Side-chain replacements in a minibinder against a DUF5615 protein

The target was a bacterial DUF5615 domain-containing protein.

Target sequence: MRILIDESLPRYLKQVLAEHSAFTVQEMGWAGIRNSELLAKAESNFDVLLTADKNLRYQQNLSGLALAIIVFPSNRLSVVKTLAPQVKDALSVIRQGEIIEL

Starting binder sequence: SNVEKNKNLSEKEKDKLHQEAQKITRESYRLFNKLGMKKEKQKFQDLVYFYEDQEPVIFPVISKFKSIRDFLKTLQ

Here is the predicted structure of the unmutated complex.
Amino acid sequence: MRILIDESLPRYLKQVLAEHSAFTVQEMGWAGIRNSELLAKAESNFDVLLTADKNLRYQQNLSGLALAIIVFPSNRLSVVKTLAPQVKDALSVIRQGEIIEL
Amino acid sequence: SNVEKNKNLSEKEKDKLHQEAQKITRESYRLFNKLGMKKEKQKFQDLVYFYEDQEPVIFPVISKFKSIRDFLKTLQ
Repeated sequence: MRILIDESLPRYLKQVLAEHSAFTVQEMGWAGIRNSELLAKAESNFDVLLTADKNLRYQQNLSGLALAIIVFPSNRLSVVKTLAPQVKDALSVIRQGEIIEL
Repeated sequence: SNVEKNKNLSEKEKDKLHQEAQKITRESYRLFNKLGMKKEKQKFQDLVYFYEDQEPVIFPVISKFKSIRDFLKTLQ
């Protein structure tokens, strides 16, 4: 899958998801853009967006979006490390337009 | 001050501090975008990643710099 890691999450997730094509918002040059613009860019270029910004899920309610979203409960590296198995499991089952909260 | 360096902070307090740090970091990126300061944005991003990699640092890069102006001075 093509995976976009939001600026709210640590880049450590690239290492966890090395079997996928994973990129950070920062390395795309998209750090600091508005959420609506981020969703539009992610929709065009990626299959899944990973984020700790809980407000993004309310903006994903537009029908017809193919982008899937996984929402982390925390942006702290120590917590994200503990969720590595759960994010991998979510990626194995997530479908277009689905939102999974970890 | 010294409470912020206390490693006995609750998980909820740690989450709040990291969320606040990310908010400040996002505001900084937004300002660099507005001003067209691509090189400075990249240097700032490198520092954010440096502090992110050094868990359990409670104060991300912005706590080391009191304002964006202080950060920009280090780029001279």

All structures and binding outcomes here were predicted by computer, not measured.

The first variant, Q45I, replaced a glutamine in binder helix 3 that rested against target Q26. In the predictions, it appeared to boost binding, and it became the reference. Isoleucine kept that contact, and binder Y29 gained one with target E7. A branched, nonpolar side chain probably packed better here.

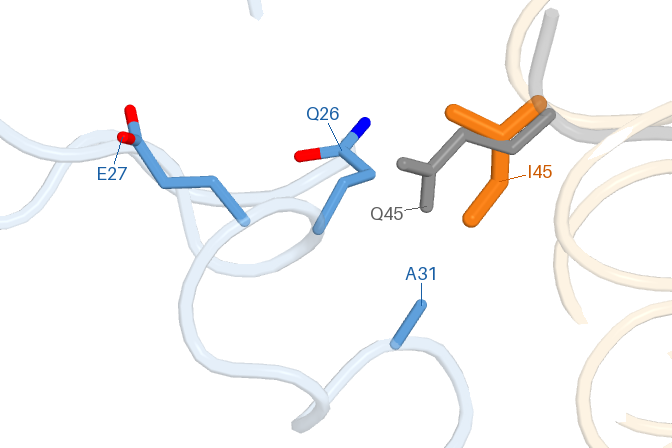
Q45I beside target Q26, E27 and A31, with the old side chain gray, the new one orange and target residues blue. Only one of the repeated predictions is pictured each time, with dashes for its possible hydrogen bonds; some don't hold up in repeat predictions, and the text doesn't count them.

E52D shortened a helix 3 glutamate that touched target P10 and hydrogen-bonded to the R11 backbone. The variant was predicted to roughly match the reference and was not kept. Aspartate lost both contacts and only grazed target L77, suggesting that they contributed little.

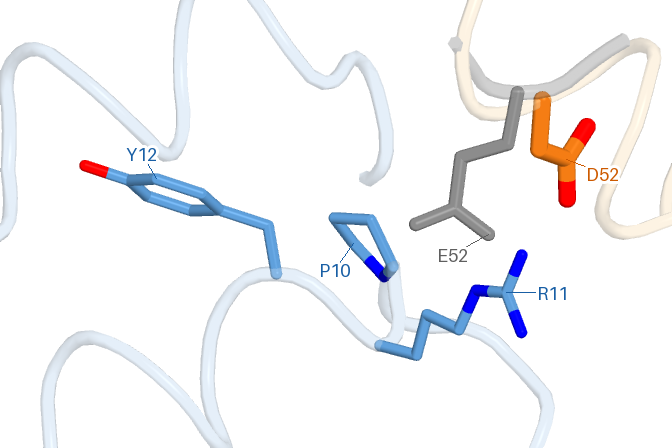
E52D with target P10, R11 and Y12.

R26E/E52D/E55R combined that shortening with two charge reversals. Binder R26, in helix 2, had formed a salt bridge with target E7 and hydrogen bonds with N35 and the I33 backbone, while binder loop residue E55 had bonded to target L77 and S78. The change seemed to hurt predicted binding badly. No reliable bound arrangement emerged, so contacts could not explain the loss.

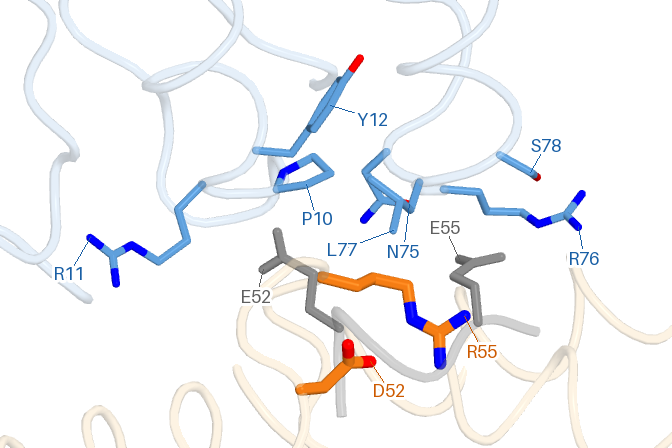
E52D and E55R with target P10 to Y12 and N75 to S78.

H18W/R26N/K41M replaced that same arginine, a helix 2 histidine touching target N75 and R76, and a helix 3 lysine bonded to the target A31 backbone. Introducing these lowered predicted affinity. Tryptophan spread over target N75 to L77, but the other new residues made only faint contact, and binder N33 also lost its bond to target A31. The lost polar contacts may have outweighed the added packing.

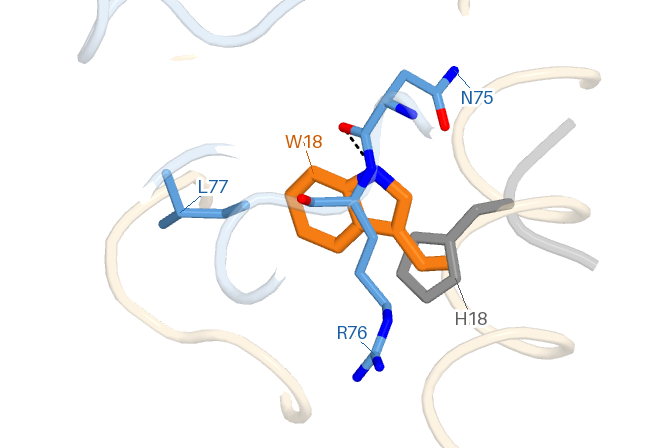
H18W with target N75, R76 and L77.

A21M/Q22H altered binder helix 2, where A21 had no lasting contact and Q22 touched target S8 and bonded to the E7 backbone. In the modelling, the pair appeared neutral, and it was set aside. Methionine found no steady partner, while histidine lay against target E7 and S8, perhaps compensating for the missing hydrogen bond.

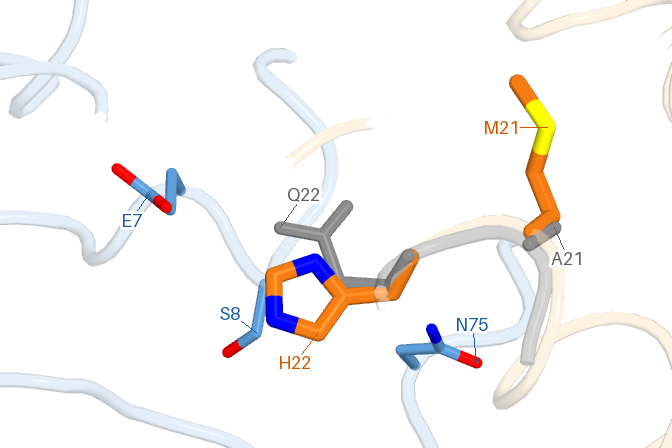
A21M and Q22H with target E7, S8 and N75.

I45N put a small polar residue where isoleucine met target Q26. The reference was predicted to remain the better binder. Asparagine still touched that glutamine, but binder Y29 lost its contact with target E7. Isoleucine had now outranked two amides, consistent with a preference for nonpolar packing.

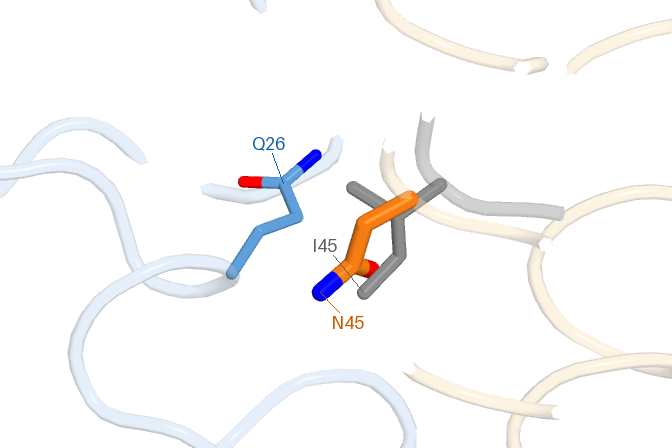
I45N with target Q26.

H18D/Y49Q replaced the histidine beside target N75 and R76 and a helix 3 tyrosine lying against target R11 and Q26. The change seemed to do little to predicted binding and was not retained. Aspartate hydrogen-bonded to target N75 and glutamine to target R11, possibly offsetting the missing rings and the contacts that binder E52 lost.

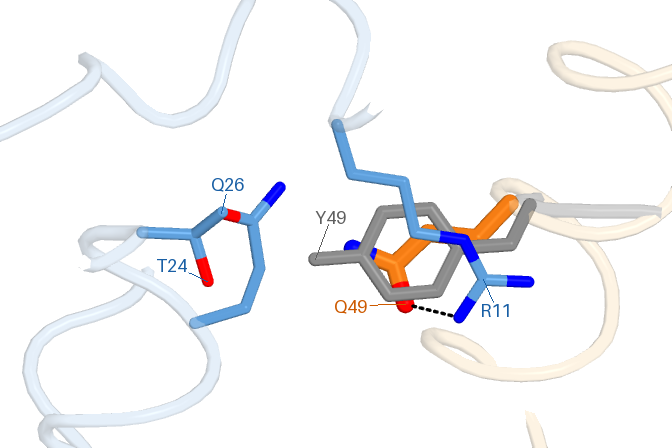
Y49Q with target R11, T24 and Q26.

Y29I removed a helix 2 ring that spanned target E7 and A31. Introducing it sharply lowered predicted affinity. Isoleucine touched target A31 and G32 but not E7, and binder H18, N33 and K41 all lost hydrogen bonds. The long, flat tyrosine probably helped seat the wider interface.

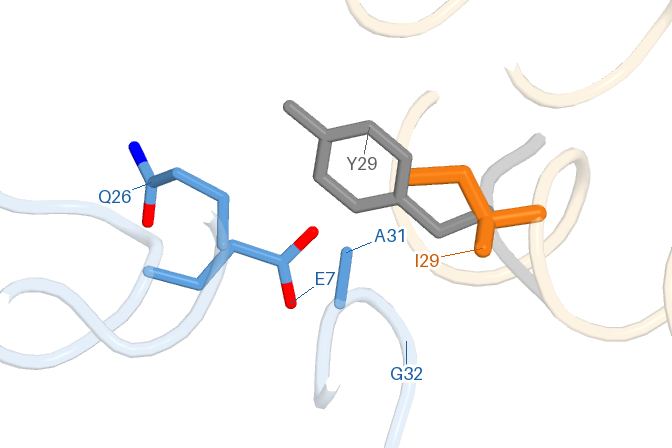
Y29I with target E7, Q26, A31 and G32.

R26E alone reversed the charge of the arginine that engaged target E7, I33 and N35. Computationally, it appeared neutral, and the reference stood. Glutamate lost the salt bridge and hydrogen bonds and sat against the similarly charged target E7. These contacts did not explain why it was tolerated.

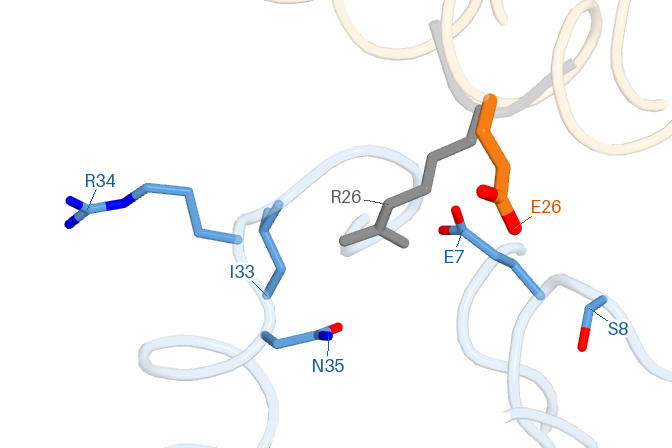
R26E with target E7, S8 and I33 to N35.

K7L/Q22H/D53M changed a helix 1 lysine with no steady contact, the glutamine beside target E7 and S8, and a loop aspartate that grazed target L77. This variant was predicted to outperform the reference by a wide margin, and all three replacements were carried forward. Methionine settled against target L77, histidine lay against target E7 and S8, and binder E55 gained a salt bridge with target R76. Nonpolar contact with the leucine plausibly helped, although this variant alone could not apportion credit.

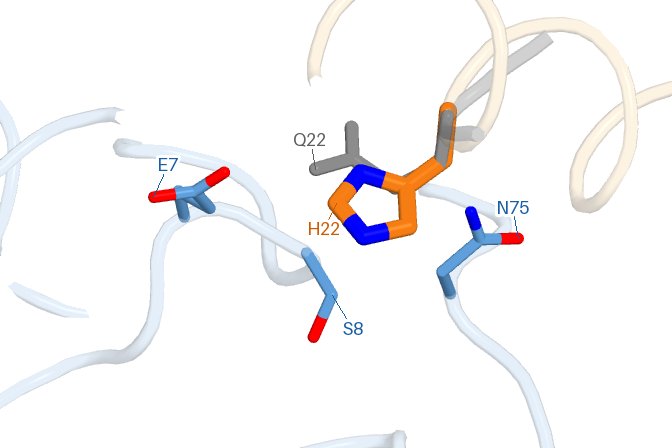
Q22H with target E7, S8 and N75.

H18G removed the side chain resting on target R76. The change seemed to hurt predicted binding. The backbone hydrogen bond to target N75 survived, but packing against target R76 vanished, as did that between binder R26 and target E7. Lost contact or glycine's tendency to loosen helices could have been responsible.

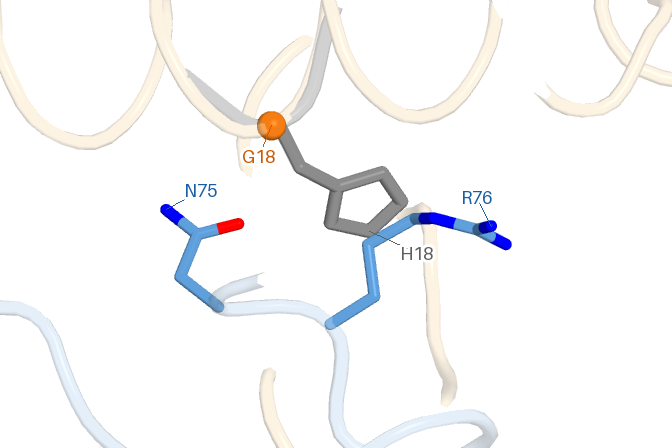
H18G with target N75 and R76.

H22T/Y49E/E55T replaced the histidine against target E7 and S8, the tyrosine contacting target R11, T24 and Q26, and the glutamate engaging target R76 and S78. Introducing them greatly reduced predicted affinity. Binder T22 bonded to target N75, but binder E49 scarcely reached the target and T55 had no steady partner. Weakening several patches together probably accounted for the drop.

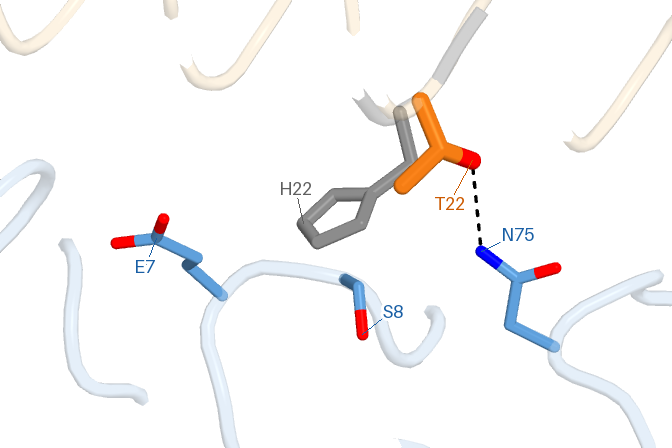
H22T with target E7, S8 and N75.

M53D restored the starting aspartate where methionine leaned on target L77. In the predictions, it appeared to compromise binding. Aspartate made no lasting contact, and the salt bridge from binder E55 to target R76 disappeared. In this background, methionine may have helped hold the loop against the target.

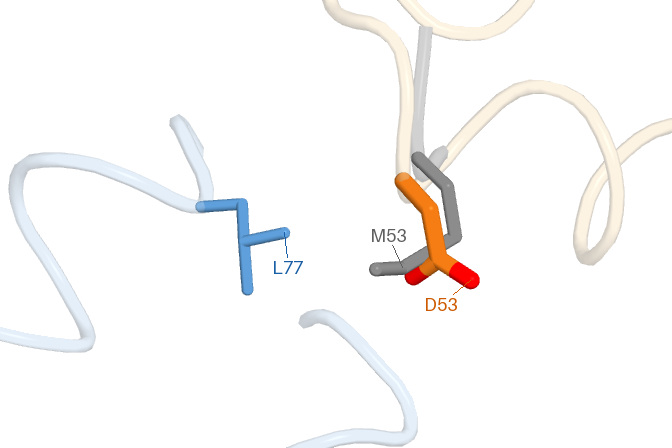
M53D with target L77.

R26E/Y49W/M53L changed the arginine paired with target E7, the tyrosine over target R11 and Q26, and the methionine on target L77. The reference was predicted to be much the better binder. Tryptophan covered target R11, T24 and Q26, but leucine only brushed L77, and the salt bridges to target E7 and R76 were lost at binder positions 26 and 55. Since R26E had been tolerated in an earlier reference, the other replacements or the combination seemed likelier causes.

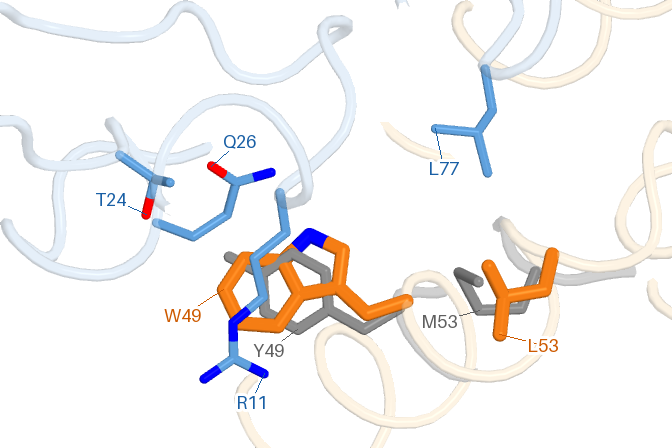
Y49W and M53L with target R11, T24, Q26 and L77.

H18T/H22R replaced two helix 2 histidines, one contacting target N75 and R76, the other target E7 and S8. The change seemed to hurt modelled binding severely. Threonine still touched both partners but lacked the backbone hydrogen bond, and arginine reached only target S8. Threonine's poor fit to helices or arginine's length may have contributed, but neither was tested separately.

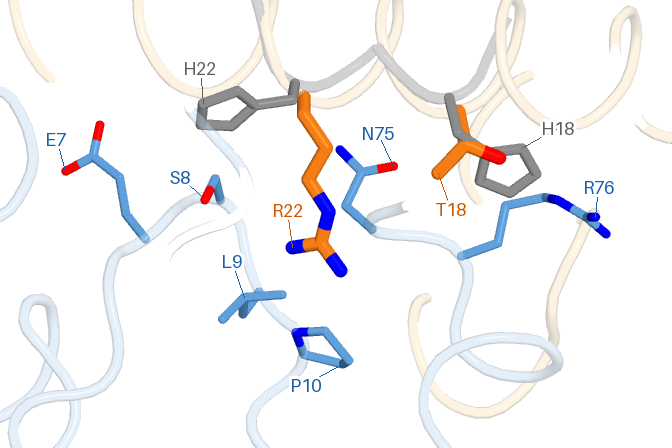
H18T and H22R with target E7 to P10, N75 and R76.

Y29I/E55W replaced the tyrosine on target E7 and A31 and the glutamate bonded to target R76 and S78. Introducing the pair lowered predicted affinity steeply. The binder could not be placed with confidence. Y29I had already been costly alone, so the tryptophan's share remained unknown.

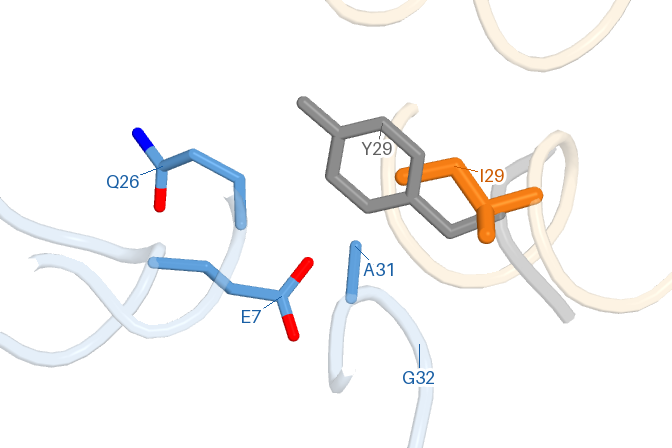
Y29I with target E7, Q26, A31 and G32.

K14E/E52I changed a helix 2 lysine lying against the likewise positive target R76, and the glutamate touching target P10 and R11. In the modelling, it appeared to compromise binding heavily. No dependable complex was obtained to show why. Relieving an apparent charge repulsion was no guarantee of improvement, at least alongside E52I.

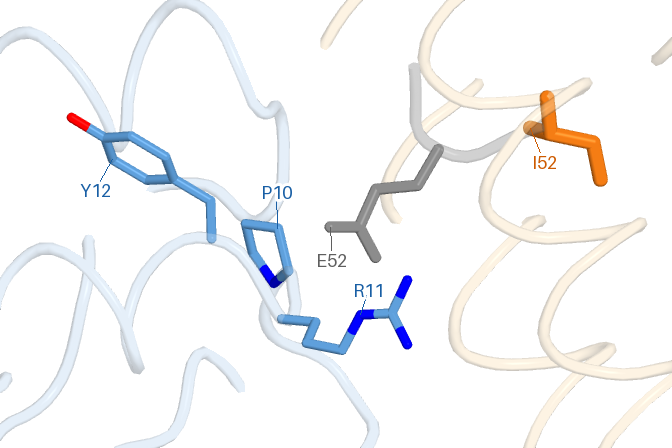
E52I, overlaid on the reference's pose, with target P10, R11 and Y12.

N6Y/M53D replaced a helix 1 asparagine with no steady contact and the methionine on target L77. The variant was predicted to outperform the reference and took its place. Tyrosine only grazed target R76, and aspartate target L77, but binder E52 gained contacts with target R11 and Y12, and binder E55 bonded to the target L77 backbone. Because M53D alone had been unfavorable in the same reference, the gain pointed to N6Y, perhaps acting indirectly on how the binder sat.

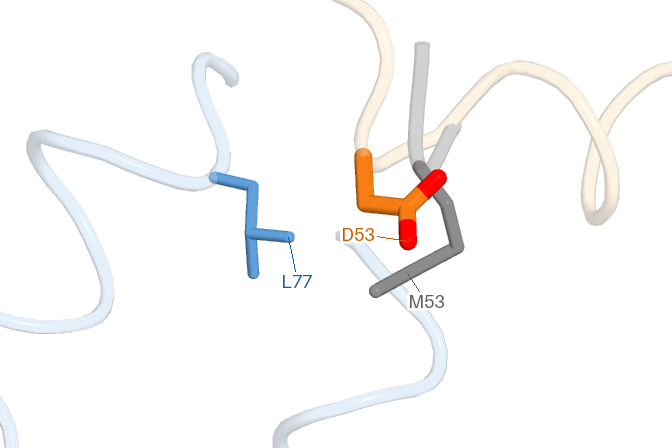
M53D with target L77.

This was the best design overall. It carried N6Y/K7L/Q22H/Q45I and was predicted to bind far better than the start.

Final binder sequence: SNVEKYLNLSEKEKDKLHQEAHKITRESYRLFNKLGMKKEKQKFIDLVYFYEDQEPVIFPVISKFKSIRDFLKTLQ

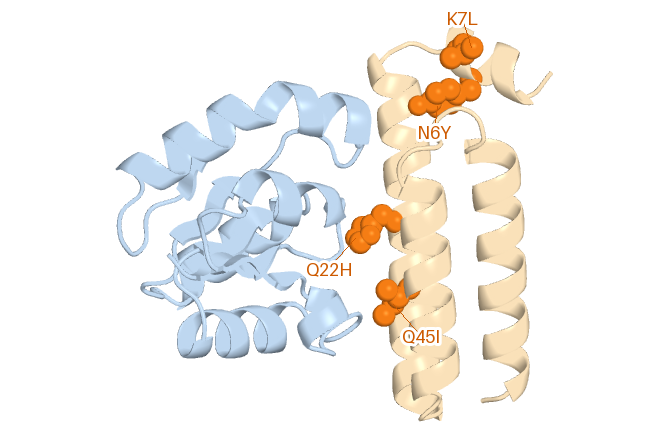
The final complex, with the target pale blue, the binder pale orange and side chains that differ from the start as orange spheres.

The predictions favored a binder that engaged this target's loops mainly through helix 2. Binder E11 and D15 supplied negative charge to target R76, though neither was varied. Binder H18 and H22 lay against target R76, E7 and S8, and aromatic Y29 spanned target E7 and A31, with binder N33 and K41 bonding to the backbone nearby. On helix 3, the predictions favored nonpolar I45 against target Q26, with binder Y49 and E52 covering the region around target R11. In the binder's loop, acidic E55 bonded to target L77 and S78. Methionine beat aspartate at binder position 53 in a direct comparison, yet the best design paired aspartate with tyrosine at position 6.

The predictions argued most clearly against isoleucine at binder position 29, glycine at 18 and an amide at 45. Every variant that replaced binder E55 also fared far worse, though always with other replacements. Binder R26 and E52 each tolerated a single replacement, but every combination that altered either was predicted to bind less well.